Nanobody variants against a cyclic nucleotide-binding domain-containing protein

The target was a cyclic nucleotide-binding domain-containing protein from Bacteroidota, or possibly one domain of it, with this sequence: MILNVFYHLYFYYMQENVTCTKLLIMPNQLYHHIVKLVPAFEKEVEKVLPYFEKRSFPKDYILIKEGNMVDEFYFVLNGCLQIYFTDHSGSKNTIHFAIENWWVTEYNAFLGAPAAHFSIAALEETEVLFIKKEKFNEMLLDFPFMAIYFNKIHMRAYGAALQKQKTYAVTSKKDFHYYFCTHYPDLVKRFPDDVFASYIGISTEELAILNKNFRS

The starting binder was this nanobody (VHH): EVQLVESGGGVVQPGGSLRLSCAASGFSLSEADLYWYRQAAGIERELIASIEISDITYYVDSVKGRFTISRDNSENTMYLQMNSLRAEDTGLYYCAAEEFDPFLQTEKTYWGQGTLVTVSS

Folding the sequences together gives this model.
């Protein structure tokens, strides 16, 4: 009953600015992710879903390009996004990935800087939910519990970034490769070799050697 | 290998009680957020109770006051005590655990296979 009412209210509220694939009433992947992290607000989570729109991107599509303005924040439903920059030699340098249930944007530009410092591109066909900056700010005012949700997301992300910085300082590339391949073999298979090599900070030739040794 | 194994499901009369267990191997429950989900026929799986690493608990309104989530870290086992059971509590009950890997910025959720609870007179 409450989902049917929610569907009708969502459709009414959003019909001016959205495609027919937006805002379906079903509990979805984002709903479950929010409830898991802030279960005390479970009853309110359905009210947040209309702020988000669904979009698909083909492999190699550039969602955010260095130098551009950014006003969108993405939640990955299915697929894999690469976060990278291009150095003065033209080489791509992979900073991070985003896979299912991860949030991603170019945060400096999203927060108000005039231009993105990183690019974001699809490594495979990718579906996302997205929200524009204005709607994001409106959502946080209307539903303050979402600030608690994003605080958990961003504190975890910041802690992981510090851990990664430590790993680059004190862990050999061989050990980093071993850990990643051991704990996330299915994720490794999703990355092109040049992307994974860039992420570890080694050449594709070195990656080939490490991969061969890992298999034996 | 990480595993969660539920037990304790069964058939019970309205007003009765059951205690579900979720035994973990391959990781420590003391360092995870823990969850019980329920799936009734034809309905998506719903969160019904959770306990954080800090031992803060949450219950949905329909079970609050009747169900108690707990864990025993020495046995690496989580429990759901279900009292005053109603027909609407019938369903497949899943335990879940969420472990955060700070090295890779990923959350891993582990699921049990489910245990069936039937409340019928």
């Amino acid at each position: 009953m409450i989902l049917n009412v929610f569907y009708h209210l969502y459709f009414y509220y959003m019909q001016e600015n959205v495609t027919c694939t937006k805002l379906l009433i079903m509990p979805n992947q984002l709903y479950h992710h929010i409830v898991k992290l802030v279960p005390a607000f479970e009853k309110e989570v359905e009210k947040v879903l209309p702020y988000f729109e669904k979009r698909s991107f083909p492999k190699d599509y550039i969602l955010i390009k260095e130098g551009n303005m950014v006003d969108e924040f993405y939640f990955v439903l299915n697929g894999c996004l690469q976060i990278y920059f291009t150095d003065h030699s033209g080489s791509k340098n992979t900073i991070h990935f985003a896979i299912e249930n991860w949030w991603v944007t170019e945060y400096n530009a999203f927060l108000g800087a005039p231009a993105a410092h990183f690019s974001i591109a699809a490594l495979e066909e990718t579906e996302v939910l997205f929200i524009k900056k204005e709607k994001f700010n409106e959502m946080l005012l209307d539903f303050p519990f979402m600030a608690i949700y994003f605080n958990k997301i961003h504190m975890r992300a910041y802690g992981a970034a510090l851990q990664k910085q430590k790993t680059y300082a004190v862990t050999s590339k061989k050990d980093f490769h071993y850990y990643f391949c051991t704990h996330y073999p299915d994720l490794v298979k999703r990355f092109p070799d040049d992307v994974f090599a860039s992420y570890i900070g080694i050449s594709t030739e070195e990656l080939a050697i490490l991969n061969k040794n890992f298999r034996s | 290998e990480v595993q969660l194994v539920e037990s304790g499901g069964g058939v019970v009369q309205p007003g009765g009680s059951l205690r579900l267990s979720c035994a973990a191997s391959g990781f420590s429950l003391s360092e995870a957020d823990l969850y019980w989900y329920r799936q009734a026929a034809g309905i998506e799986r719903e969160l019904i109770a959770s306990i954080e690493i800090s031992d803060i608990t949450y219950y949905v309104d329909s079970v609050k006051g009747r169900f108690t989530i707990s864990r025993d870290n020495s046995e690496n086992t989580m429990y759901l005590q279900m009292n005053s059971l109603r027909a609407e509590d019938t369903g497949l009950y899943y335990c879940a655990a969420e472990e955060f890997d700070p090295f890779l910025q990923t959350e891993k959720t582990y699921w049990g296979q489910g245990t069936l609870v039937t409340v019928s007179s």

The site combined a helical stretch carrying target H32, H33 and K36, a loop at P39, strands around F97 and W102, and further helical surface bearing basic K152 and R156 and aromatic F176, Y179 and F180. Numbering is sequential along each chain and follows no antibody scheme, and substitutions are always in the binder. All structures and outcomes were computed, and none was confirmed by experiment.

Round 1 applied Y35R/Y58F to the starting design, the first incumbent. Y35 in CDR1 lay against target K36, while Y58 in CDR2 covered target P39 and A40 and hydrogen-bonded to the P39 backbone. Predicted binding was essentially unchanged, and the variant was set aside. R35 stayed against K36 and bonded to its backbone, and F58 kept the loop packing, suggesting that the hydroxyl at 58 was dispensable here.

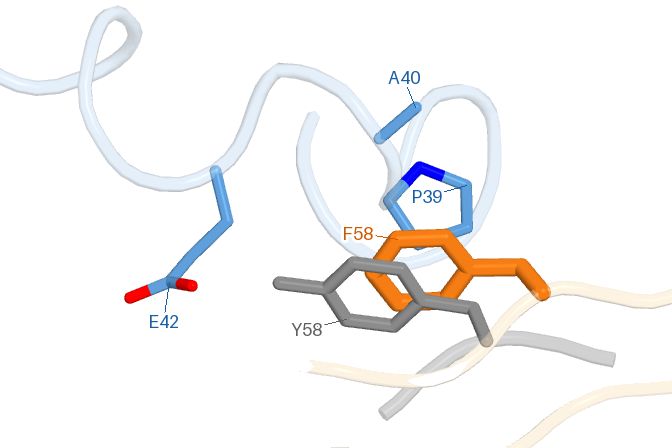
Y58F beside target P39, A40 and E42, with the old side chain gray, the new one orange and target residues blue. The close-ups each come from a single predicted structure, whose polar contacts are dashed; a bond that most other predictions lack is treated as absent in the text.

Round 2 replaced the same tyrosines, at target K36 and the P39 loop, with Y35D/Y58V. The variant scored below the incumbent and could not be placed reliably. Valine may have been too small to cover the loop, although its effect was not isolated.

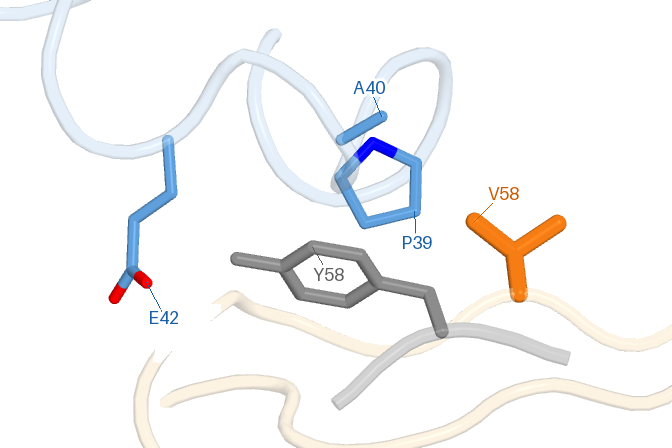
Y58V beside target P39, A40 and E42.

Round 3 introduced L104Y/T106D in CDR3, where L104 touched target F180 and Y184 and T106 rested on target W102. The result was about level with the incumbent, which stayed. Y104 contacted target I99, W102, Y184 and L187, while D106 hydrogen-bonded to target H33 and formed a salt bridge with K36. These gains may only have offset the cost of burying more polar groups.

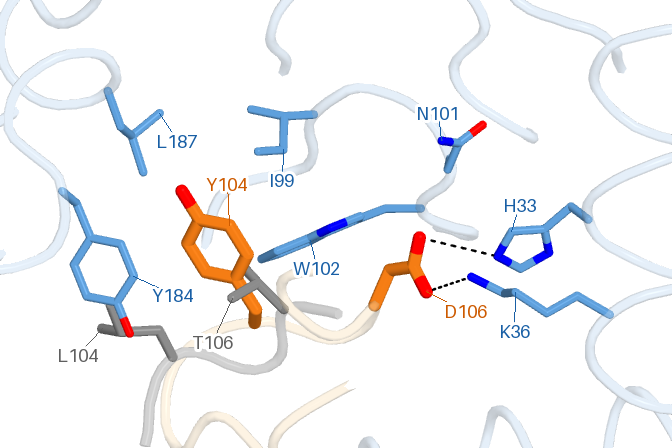
L104Y/T106D among target H33, K36, I99, W102, Y184 and L187.

Round 4 combined Y58K/E98R/F100Y. Y58 lay on the target's P39 loop, and in CDR3, E98 formed salt bridges with target K36 and R156 while F100 leaned on R156. Predicted binding was sharply reduced, with no dependable pose. Repulsion between R98 and those basic residues was a plausible cause, though the other substitutions could have contributed.

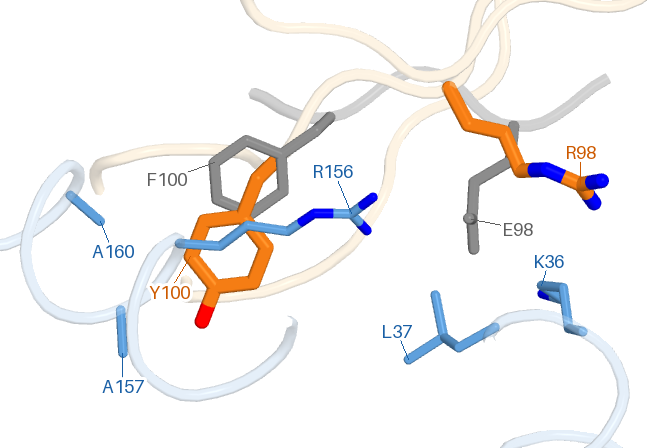
E98R and F100Y near target K36, R156 and A160.

In round 5, D33F/S50R/E107Q replaced CDR1's D33 and CDR3's E107, both paired with target R156, and CDR2's S50, which grazed target P39. E107 also hydrogen-bonded to target H33. This variant scored far below the incumbent, and its placement was uncertain. Removing acids and adding arginine probably suited this basic surface poorly, and the added bulk may also have mattered.

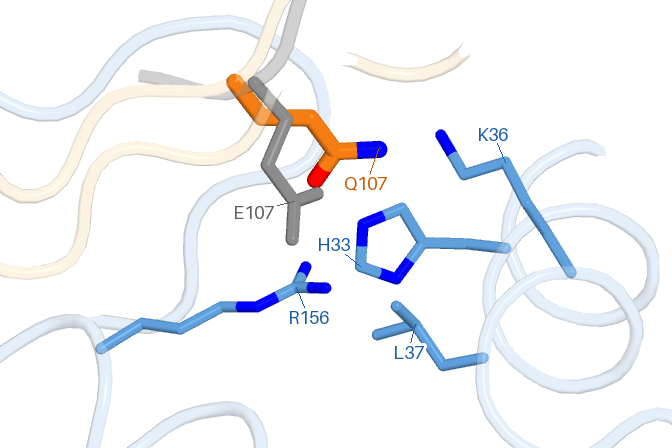
E107Q near target H33, K36 and R156, with the variant laid onto the earlier design's pose.

Round 6 tested Y58I/F100M, replacing the rings against target P39 and A40 and against target R156, respectively. Predicted binding hardly moved, so the incumbent remained. I58 and M100 kept those packing partners, and binder V60 gained contact with target E42. Sizeable hydrophobic side chains apparently could stand in for the rings.

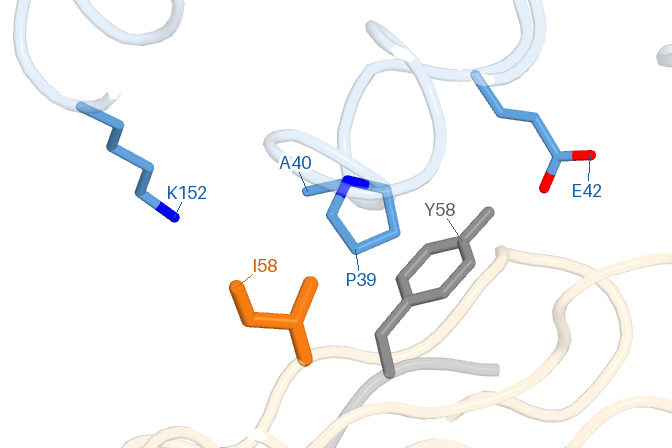
Y58I with target P39, A40, E42 and K152.

Round 7 made Y58F/D101E/P102L. Besides Y58 on the target loop, this changed CDR3's D101, which touched and hydrogen-bonded to target Y184, and P102, which only brushed target A160 and Q163. The variant scored about the same as the incumbent and was not kept. F58 retained the loop packing, E101 still bonded to Y184, and L102 settled against Q163, so the interface was probably little altered.

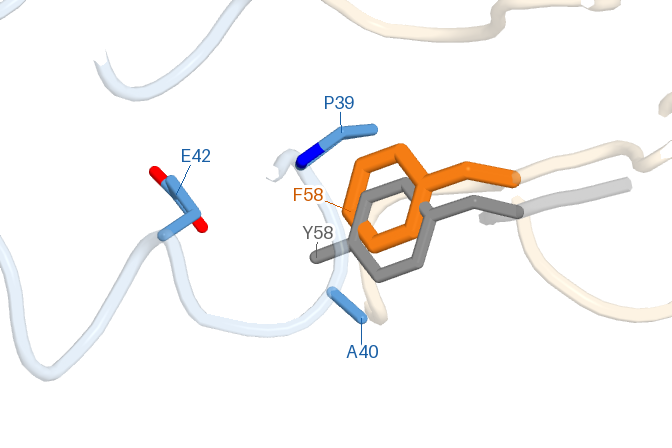
Y58F next to target P39, A40 and E42.

Round 8 brought E98Y/T109I to CDR3. E98 bridged target K36 and R156, whereas T109 made only slight contact with K36. The variant underperformed in silico and gave no trustworthy pose. As in round 4, losing the acid at 98 was a likely, though unisolated, cause.

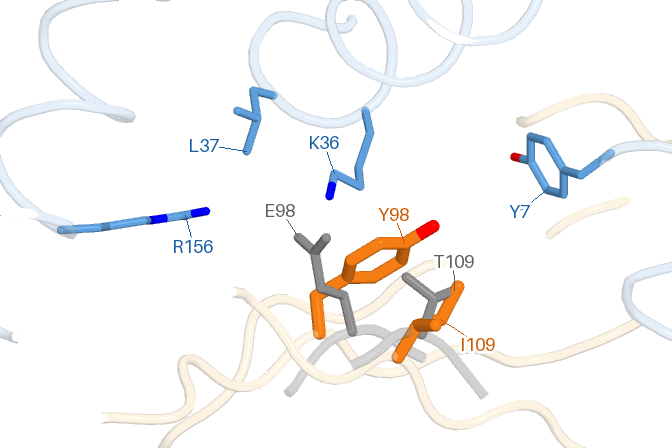
E98Y/T109I near target Y7, K36, L37 and R156.

Round 9 tried Y35D/D101R, changing the tyrosine against target K36 and the aspartate bonded to target Y184. Predicted binding was improved, and this variant became the incumbent. In a shifted pose, R101 lay against Y184 and D35 had no consistent partner. The binder's P102 backbone now bonded to Y184, and its L47 and V60 met target K36 and E42, respectively, while Y58 lost its bond to the target backbone. The benefit may have come from this reseating, and could not be assigned to either substitution.

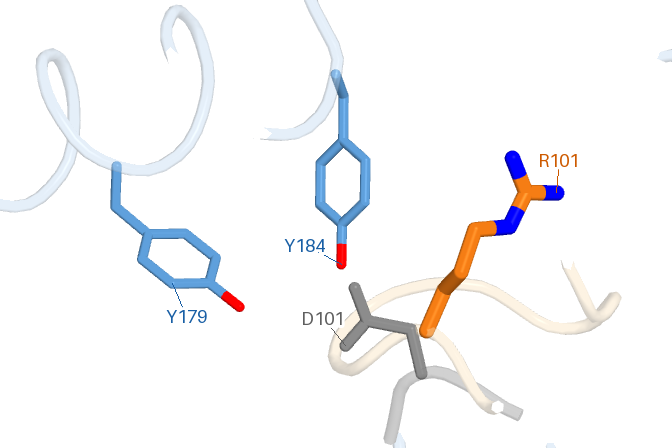
D101R beside target Y179 and Y184.

Round 10 added T106G/K108R to the new incumbent's CDR3. T106 sat against target N101 and W102 and hydrogen-bonded to the latter, while K108 had no lasting target contact. The variant was expected to be a much weaker binder, and no reliable pose emerged. Glycine may have removed support that this version of the loop needed.

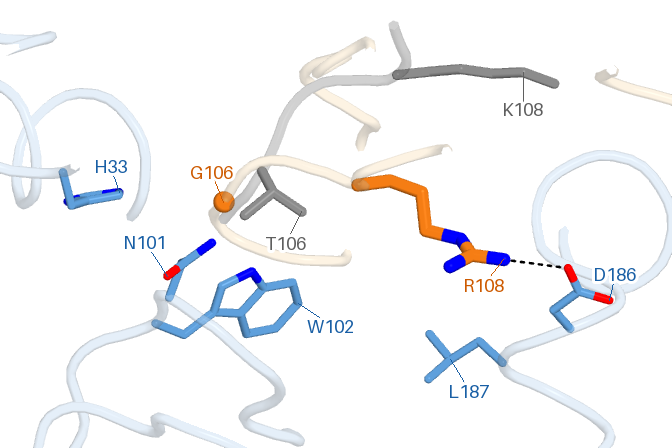
T106G/K108R with target H33, N101, W102, D186 and L187.

Round 11 made E98D/T106G, shortening the acid paired with target K36 and removing the side chain at target N101 and W102. It scored far below the incumbent, with its binding mode unresolved. Suspicion fell on T106G, shared with round 10, at least in a loop carrying R101.

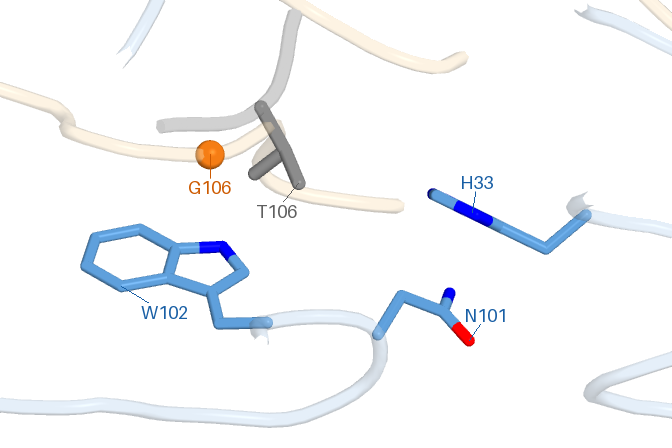
T106G beside target H33, N101 and W102.

Round 12 combined R101P/T106G/K108R. R101 had rested on target Y184 and T106 on target N101 and W102, while K108 lacked a steady partner. The variant outperformed the incumbent in silico and replaced it. The pose shifted, with P101 against Y184, G106 just reaching W102, and R108 forming a salt bridge with target D186 and touching L187. Binder D35 paired with target K36. In the framework, Y37 and the L47 backbone engaged target H32, although E44 lost its bond there and L47 left target V35 and P39.

Only R101P separated this variant from that of round 10, so proline made the difference in this background. Its constrained backbone may have organized a loop loosened by glycine, letting R108 reach its partner.

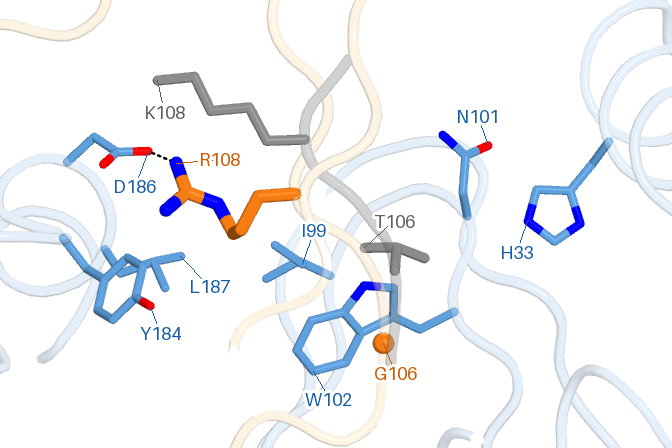
T106G and K108R among target N101, W102, Y184, D186 and L187.

Round 13 tested Y58N/G106M. By then Y58 contacted target V35, P39 and E42, with a hydrogen bond to E42, and G106 scarcely met target W102. Predicted binding was greatly reduced. M106 packed against W102, but N58 retained only P39, and binder Y37 and L47 lost contact with target H32. Poorer coverage by the small, polar asparagine could explain this, as could methionine disturbing the CDR3 conformation.

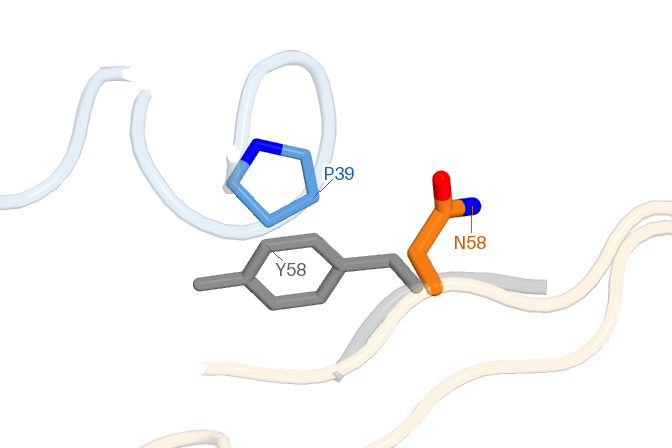
Y58N beside target P39, with the old binder laid onto the new pose.

Round 14 changed the middle of CDR3 with P101T/P102I/F103W. P101 touched target Y184, P102 skimmed the surface around target Q163, and F103 nestled among target Q163, K164, F176, Y179, F180 and Y184. The variant scored below the incumbent. In an altered pose, T101 hydrogen-bonded to Y184, I102 touched Q163, and W103 bonded to Y179 and, through its backbone, to target Y199. However, W103 lacked the packing on Q163, K164 and F180, and binder R108 left target L187. The new bonds perhaps could not compensate for lost packing and proline rigidity.

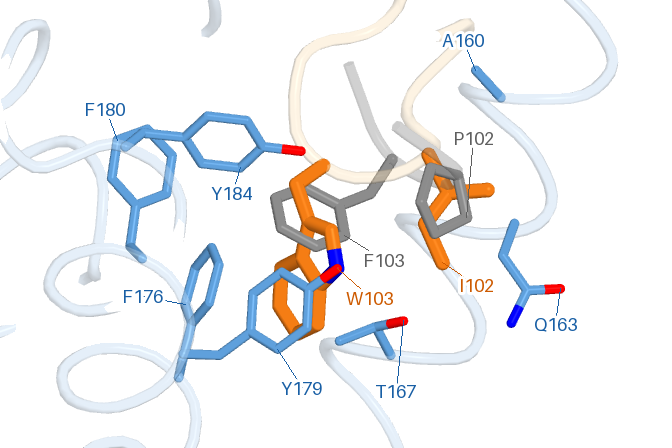
P102I and F103W among target Q163, T167, F176, Y179, F180 and Y184.

Round 15 applied D35Y/E98D to acids that both formed salt bridges with target K36. The variant was expected to be a stronger binder and became the incumbent. Y35 lay along K36, D98 kept its salt bridge, and binder E107 also paired with that lysine. Binder E52 paired with target K152 and Y58 regained its bond to the target P39 backbone, while Y37 and L47 left target H32. With this CDR3, a ring and a shorter acid may have fitted around the lysine better, though their contributions were not separated.

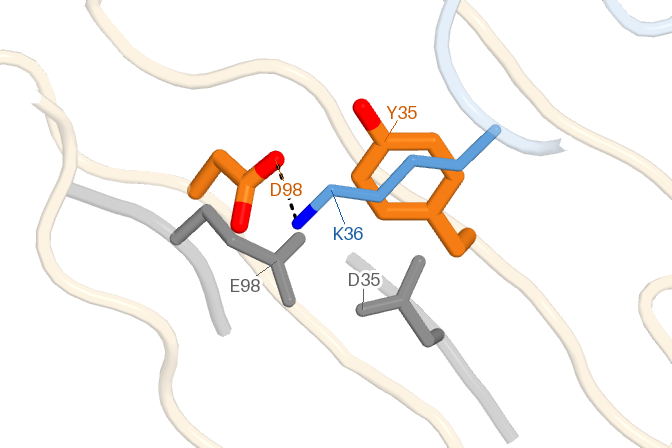
D35Y/E98D around target K36.

The round 15 variant was the best overall. It scored far above the start, had a confidently predicted interface, and carried the net substitutions E98D/D101P/T106G/K108R: EVQLVESGGGVVQPGGSLRLSCAASGFSLSEADLYWYRQAAGIERELIASIEISDITYYVDSVKGRFTISRDNSENTMYLQMNSLRAEDTGLYYCAADEFPPFLQGERTYWGQGTLVTVSS

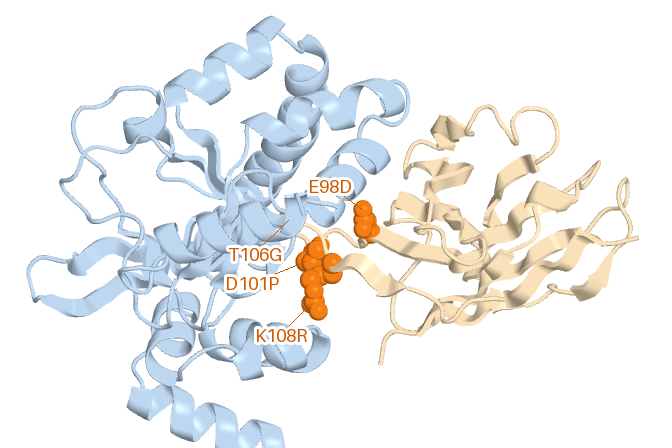
The final complex, with the target pale blue, the binder pale orange and side chains that differ from the start as orange spheres.

The predictions favored a binder that met the target's basic residues with acids: D98 and E107 at target K36, and E52 at target K152. Packing came from binder Y35 on K36, F100 on R156, F103 among the target's F176, Y179 and F180, and L104 and Q105 around target F97 and W102. Binder position 58 suited tyrosine or another sizeable hydrophobic residue over target P39. P101, G106 and R108 were favored as a set, placing proline on target Y184 and arginine at target D186.

The predictions disfavored variants that lost the acid at binder position 98, removed those at 33 and 107 together, put valine, lysine or asparagine at 58, paired G106 with R101, or replaced P101, P102 and F103 at once. These warnings came from combined substitutions, so they were firmer for the combinations than for any single residue.